The target is the addiction module toxin RelE from Bacteria candidate phyla.

Target sequence: MDLFRHEGIEKDFDVLKRFAAPRESLDAWERFFAFKGLRETPGIDQFPGFGSAKVYKGRVVPLKENVGKSKGYRVIFELREESSLSCRILVFSRHGIYHDEQDLIRLVKLRLKS

Starting minibinder sequence: NEDTREKWIEFERLARELKEAKSPEEKAEILEKMYKVAEELGDDKRADKALAEAYRAVEEILKQ

Predicted starting complex, target first:
């Protein structure tokens, strides 16, 4: 599994810097996902509504925090080439960063184009 | 209810199996099952804990 980050992920880390370990949390998830793959990684659902693009939303455990209900990170990624198992990490976020899901959807669409 | 009770029984069975696991591969498989059961129960704390432990098991595999 080849993983690549959209340039905007660095901005996402800046938005998330008030949390304990956003970079470490995404790093750990990426290693897990690269090893297990799409079908074997728990907490991944299809994220519909992006036309021909195959977009997914995954649950990412917030490291160095006491765990709580539904407040972990979300990673949004695109499956680019099934034969090469290539995925592009598009957005890294957390509940409460956006006012509604439409703001998240707009950001995903913007990053899909770039 | 009965489905909820059966899921708690399965979670505890997996926790005991985890104690007997000898390899990080076995641990990761058990922990992923524990994650799914905890998620179905709506227990986010146990789900996140299981997944965090699964991350550590995979880190062990990758060091080999």
């Amino acid at each position: 599994m080849d993983l690549f980050r959209h340039e905007g992920i660095e901005k996402d880390f800046d938005v998330l810097k008030r949390f304990a370990a956003p970079r470490e949390s995404l790093d750990a998830w990426e290693r897990f996902f690269a090893f297990k793959g799409l079908r074997e990684t728990p907490g991944i659902d299809q994220f519909p509504g992006f036309g021909s693009a195959k977009v997914y939303k995954g649950r990412v455990v917030p490291l160095k925090e006491n765990v709580g209900k539904s407040k972990g990170y979300r990673v949004i990624f695109e499956l680019r080439e099934e034969s090469s198992l290539s995925c592009r990490i598009l957005v890294f976020s957390r509940h409460g960063i956006y006012h509604d899901e439409q703001d998240l959807i707009r950001l995903v669409k913007l990053r899909l184009k770039s | 209810n009965e489905d909820t009770r059966e899921k708690w029984i399965e979670f505890e069975r997996l926790a005991r199996e985890l104690k007997e696991a000898k390899s990080p591969e076995e641990k990761a498989e058990i922990l992923e099952k524990m994650y799914k059961v905890a998620e179905e129960l709506g227990d986010d704390k146990r789900a996140d804990k299981a997944l965090a432990e699964a991350y550590r098991a995979v880190e062990e595999i990758l060091k080999q």

All structures and binding outcomes here are computed predictions, not measurements.

## Variant 1

Q: Binder Leu62, on helix 3, rests against target Phe35. What does Leu62Tyr do?

A: Predicted affinity is lower, so the starting design remains the template, the best design so far. Tyr62 leaves Phe35 for target Arg31, hydrogen-bonding to its backbone, and distant contacts rearrange. The ring may be too bulky here.

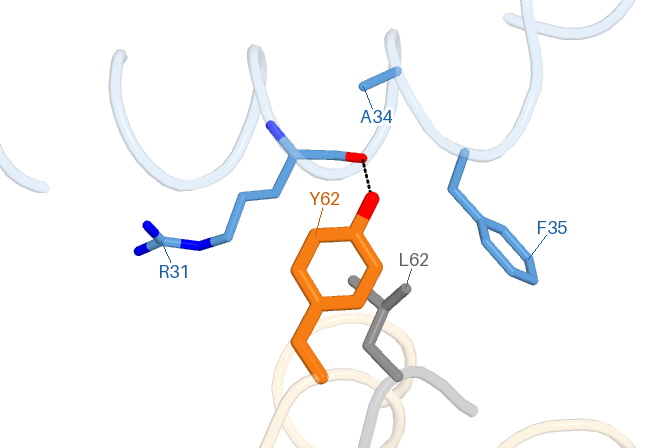
Leu62Tyr, with the old side chain gray, the new one orange, and target Arg31, Ala34 and Phe35 blue. Only one of the repeated predictions is pictured each time, with dashes for its possible hydrogen bonds; the text follows the consensus of the predictions, so the two can differ.

## Variant 2

Q: Binder Asp48, on helix 3, forms a salt bridge with target Arg59 and touches Val67. How does Asp48Ala fare?

A: It is predicted to bind far more tightly and becomes the template. Ala48 and binder Asp44 settle against target Gly68, while binder Tyr35 and Asp44 trade target Arg59 for hydrogen bonds to Lys69. A small, uncharged side chain probably lets this target loop fit closer.

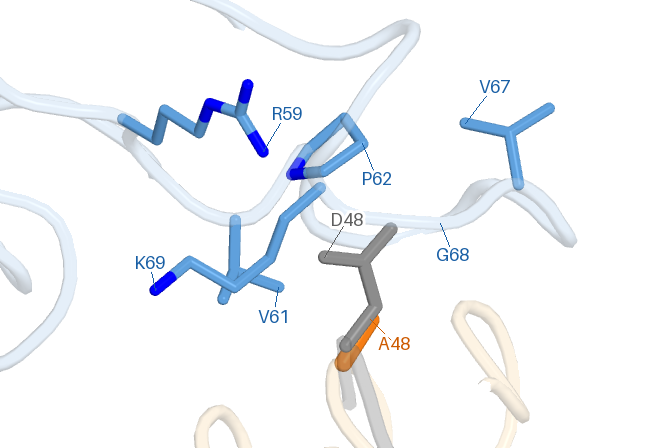
Asp48Ala beside target Arg59, Val67, Gly68 and Lys69.

## Variant 3

Q: Binder Glu32, on helix 2, makes a salt bridge with target Lys36. What follows from Glu32Ala?

A: Predicted affinity decreases sharply. Ala32 has no lasting contact with the target, suggesting that this charge pair matters.

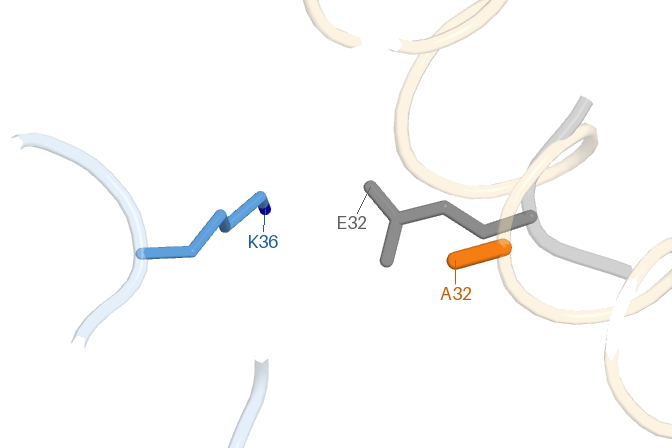
Glu32Ala beside target Lys36.

## Variant 4

Q: Binder Leu31, on helix 2, has no consistent target contact. What is the effect of Leu31Ala?

A: The swap is predicted to be helpful and joins the template. Ala31 also stays clear of the target, so the contacts do not explain the gain.

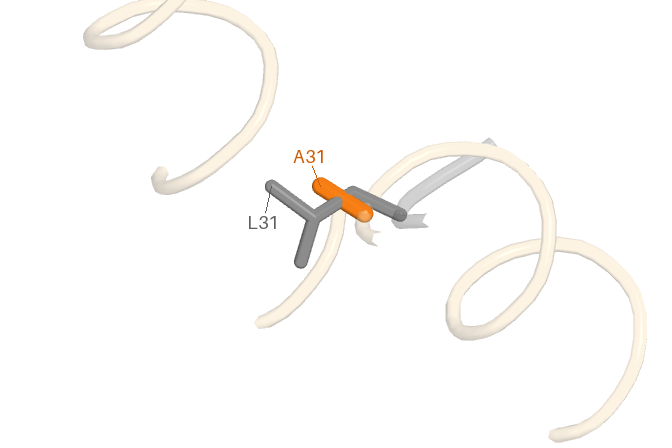
Leu31Ala, with no target residue near enough to draw.

## Variant 5

Q: Binder Glu32 pairs with target Lys36, binder Ala54 grazes target Phe32, and binder Leu62 meets target Arg31 and Phe35. What about Glu32Asp + Ala54Ser + Leu62Ile?

A: Predicted affinity is about the same, and the template stays. Asp32 keeps the salt bridge, Ser54 presses against Phe32, and Ile62 retains only Arg31. These conservative swaps may each be tolerated, or their effects may cancel.

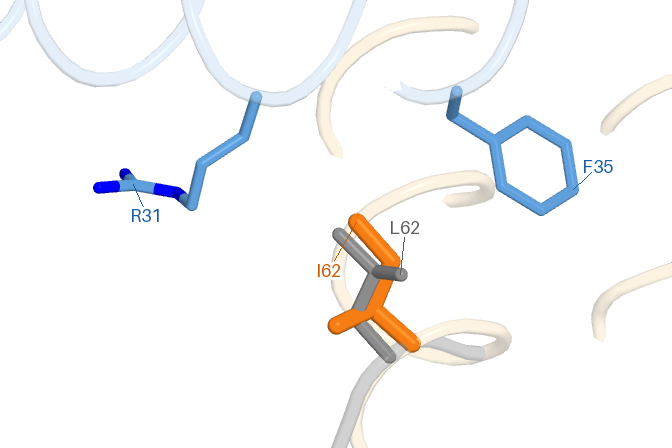
Leu62Ile with target Arg31 and Phe35.

## Variant 6

Q: On helix 3, binder Asp44 touches target Gly68 and hydrogen-bonds to Lys69 and Ser70. Binder Glu59 pairs with target Arg31, and binder Leu62 meets Arg31 and Phe35. How does Asp44Glu + Glu59Asp + Leu62Glu compare?

A: It is predicted to bind far more weakly. Glu44 holds only Ser70, Asp59 keeps its salt bridge, and Glu62 lies against Phe35. A looser grip on the loop and a charge beside an aromatic ring could both contribute.

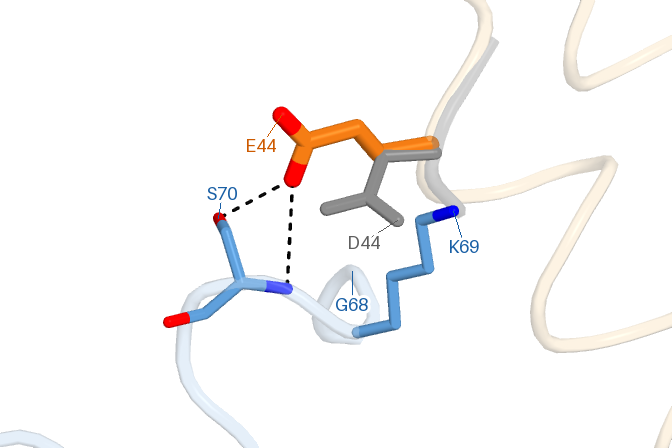
Asp44Glu near target Gly68, Lys69 and Ser70.

## Variant 7

Q: Binder Tyr55, on helix 3, nestles among target Ala28, Trp29, Phe32 and Val61, hydrogen-bonding to the Val61 backbone. What happens with Tyr55Val?

A: Predicted affinity is far lower, and the binder cannot be placed reliably. Valine lacks the reach and hydroxyl that seem to anchor this template's pose.

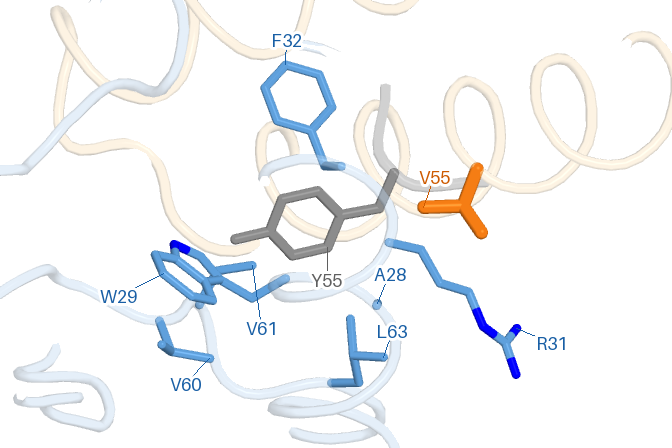
Tyr55Val among target Ala28, Trp29, Phe32 and Val61.

## Variant 8

Q: Binder Ala52, on helix 3, just brushes target Val61 and Leu63. What does Ala52Val bring?

A: The swap is predicted to be harmful. Val52 makes the same faint contacts, while binder Tyr55 loses its hold on target Val61. The branched side chain may nudge that anchor aside.

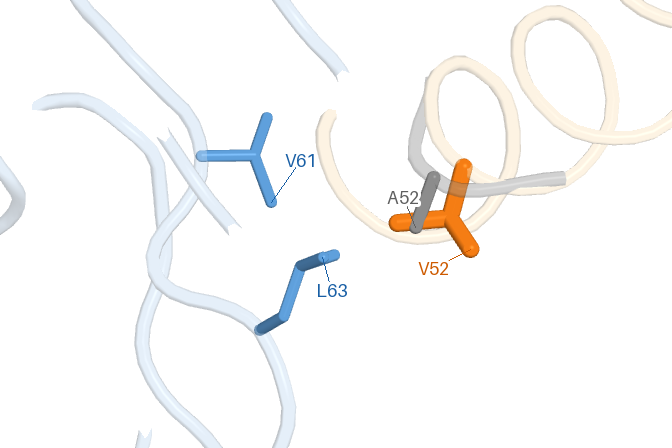
Ala52Val next to target Val61 and Leu63.

## Variant 9

Q: Binder Arg46, on helix 3, has no regular partner on the target. How does Arg46His fare?

A: It is predicted to be harmless but offers no gain, so the template stays. His46 finds no partner either, consistent with a position outside the interface.

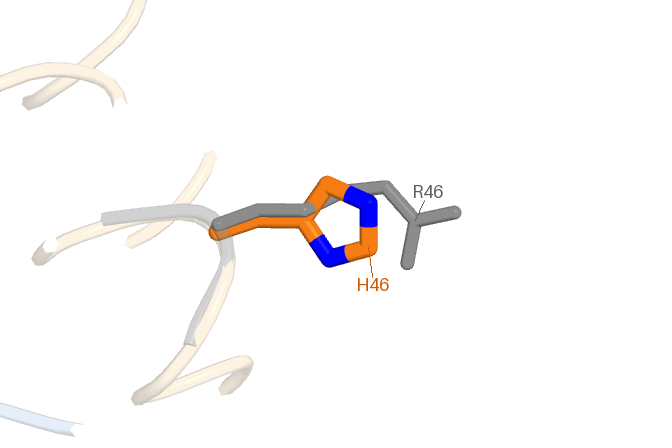
Arg46His, with no target residue within drawing range.

## Variant 10

Q: Binder Asp44 holds target Gly68 through Ser70, binder Lys45 touches target Val67, and binder Leu62 meets target Arg31 and Phe35. What comes of Asp44Asn + Lys45Gln + Leu62Val?

A: Predicted affinity decreases greatly. Asn44 only grazes target Arg59, Gln45 moves to Gly68, and Val62 keeps just Phe35. Binder Tyr35 also loses its hydrogen bond to target Lys69. Disrupted bonding to the loop is a plausible cause, though no single swap can be blamed.

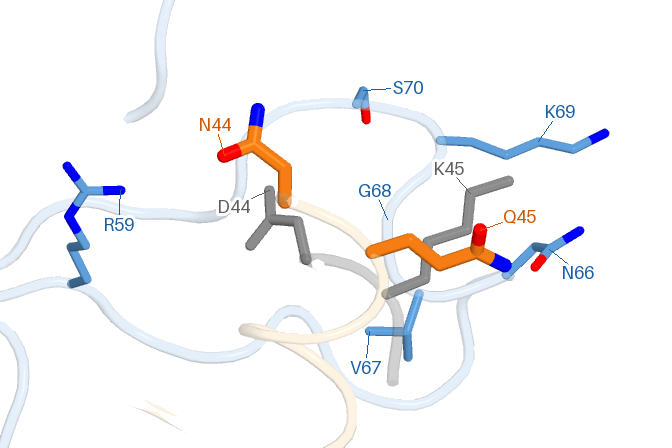
Asp44Asn + Lys45Gln with target Arg59 and Asn66 through Ser70.

## Variant 11

Q: Binder Tyr35 touches target Pro42 and hydrogen-bonds to Lys69. Binder Ile61 and Leu62 cover target Phe35, with Leu62 also reaching Arg31. What does Tyr35Met + Ile61Val + Leu62Phe do?

A: This variant is predicted to bind much more weakly. No dependable pose emerges, so the cause is uncertain. Losing the tyrosine hydroxyl and reshaping the cover over Phe35 are both candidates.

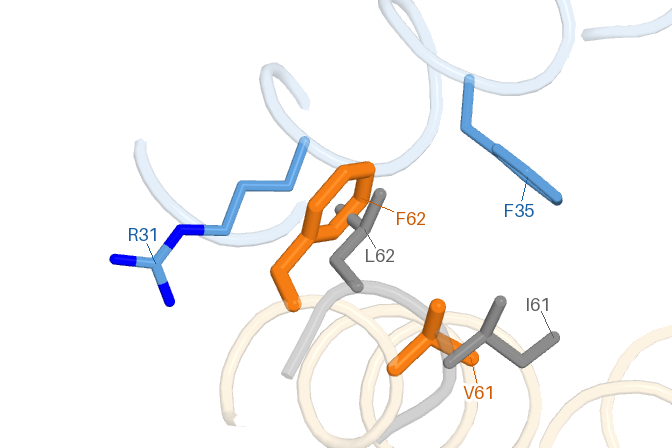
Ile61Val + Leu62Phe beside target Arg31 and Phe35.

## Variant 12

Q: Binder Leu51, midway along helix 3, lies against target Pro42, Val61 and Lys69. What about Leu51Ala?

A: The swap is predicted to be very harmful, leaving no well-defined complex. Alanine is probably too small to fill this central, largely hydrophobic site.

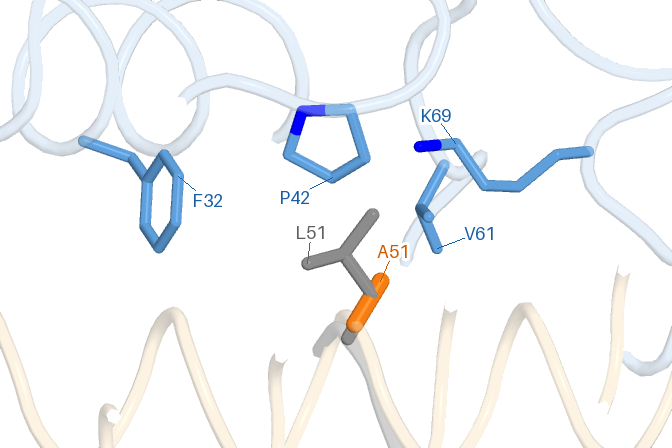
Leu51Ala among target Phe32, Pro42, Val61 and Lys69.

## Variant 13

Q: Binder Glu12 (helix 1) and Glu39 (helix 2) lack stable target contacts, while binder Lys45 touches target Val67. How does Glu12Arg + Glu39Met + Lys45Glu compare?

A: Predicted affinity is much lower, with no trustworthy pose to inspect. The two charge reversals might disturb the binder or its docking, but the swaps' effects cannot be separated.

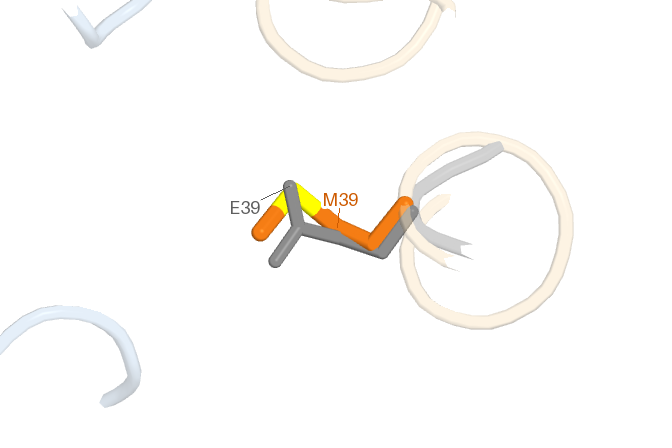
Glu39Met laid onto the template's pose, with no target residue close enough to draw.

## Variant 14

Q: Binder Glu32 pairs with target Lys36. What is the effect of Glu32Lys?

A: Predicted affinity decreases. Lys32 loses the salt bridge and only skims target Glu40, again suggesting that an acid suits this position. The contacts do not explain why alanine costs more.

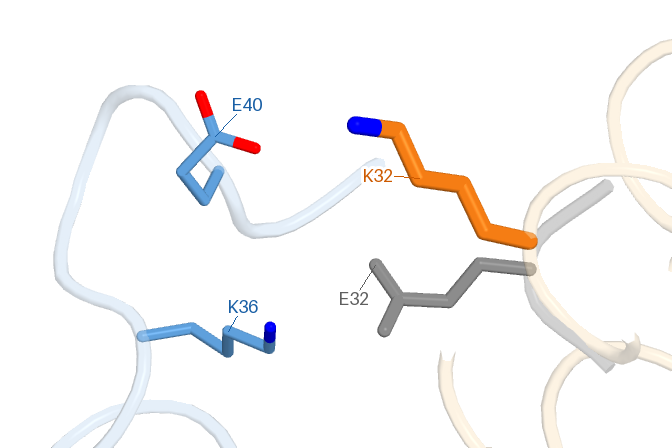
Glu32Lys near target Lys36 and Glu40.

## Variant 15

Q: Binder Ala28 and Glu39, on helix 2, have no persistent target contacts, while binder Tyr55 sits among target Ala28, Trp29, Phe32 and Val61. What happens with Ala28Leu + Glu39Met + Tyr55Val?

A: Predicted affinity increases, and this becomes the template. The pose shifts: Leu28 meets target Phe35, Met39 lies against target Pro42 and Arg59 with a backbone hydrogen bond to the latter, and Val55 touches target Ala28 and Arg31. Hydrogen bonds to target Lys69 disappear.

Tyr55Val fares badly alone, so its companions apparently compensate, perhaps by giving helix 2 a hydrophobic grip that replaces the tyrosine anchor. Their separate shares are unknown.

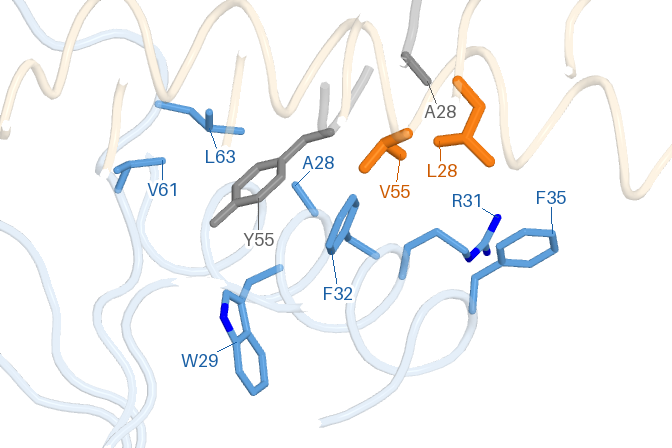
Ala28Leu + Tyr55Val with target Ala28, Arg31, Phe32 and Phe35.

## Variant 16

Q: Binder Lys45, on helix 3, now lightly brushes target Asn66. What does Lys45Tyr do?

A: Predicted affinity is essentially unchanged, and the swap is not kept. Tyr45 rests more fully on Asn66, but this contact seems to add little.

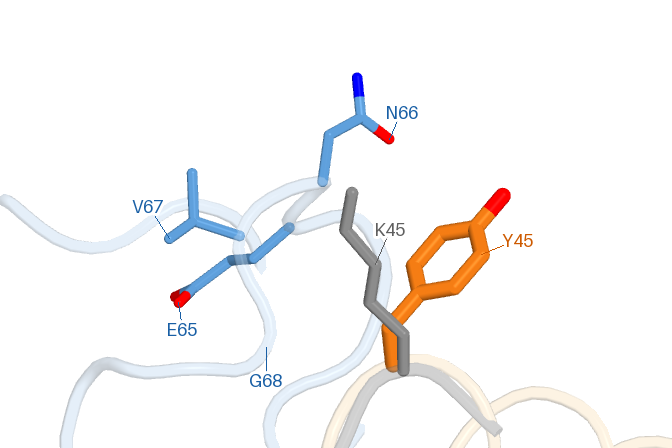
Lys45Tyr beside target Glu65 through Gly68.

## What the predictions favor

The best design carries Ala28Leu + Leu31Ala + Glu39Met + Asp48Ala + Tyr55Val. It has a confidently modelled interface and is predicted to bind far more tightly than the start.

Final sequence: NEDTREKWIEFERLARELKEAKSPEEKLEIAEKMYKVAMELGDDKRAAKALAEAVRAVEEILKQ

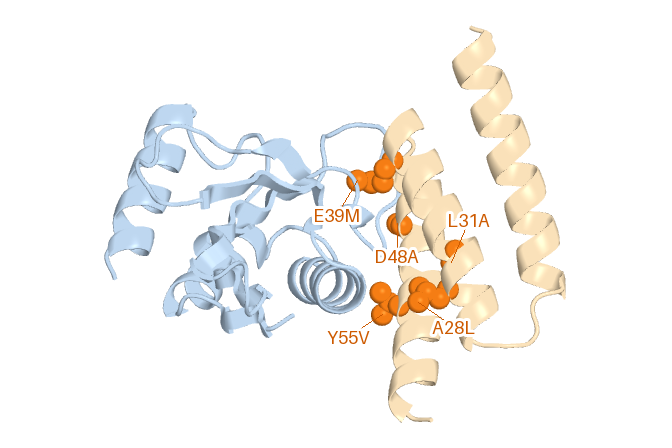
The final complex, with the target pale blue, the binder pale orange and changed side chains as orange spheres.

The predictions favor a hydrophobic face over the target helix bearing Ala28, Phe32 and Phe35. Binder Leu51, Ala54, Val55, Val58, Ile61 and Leu62 supply it from helix 3, joined by Leu28 and Tyr35 from helix 2, with Met39 extending it to target Pro42. Complementary charges border this face: binder Glu32 with target Lys36, binder Lys36 with target Glu40, and binder Glu59 with target Arg31.

On the binder, they also favor alanine at 31 and 48 and an acid at 32. They disfavor trimming Leu51, enlarging Ala52 to valine or placing tyrosine at 62, although all these tests precede the shift in pose. Position 55 depends on context: the predictions accept valine in place of tyrosine only alongside added hydrophobic contact from helix 2.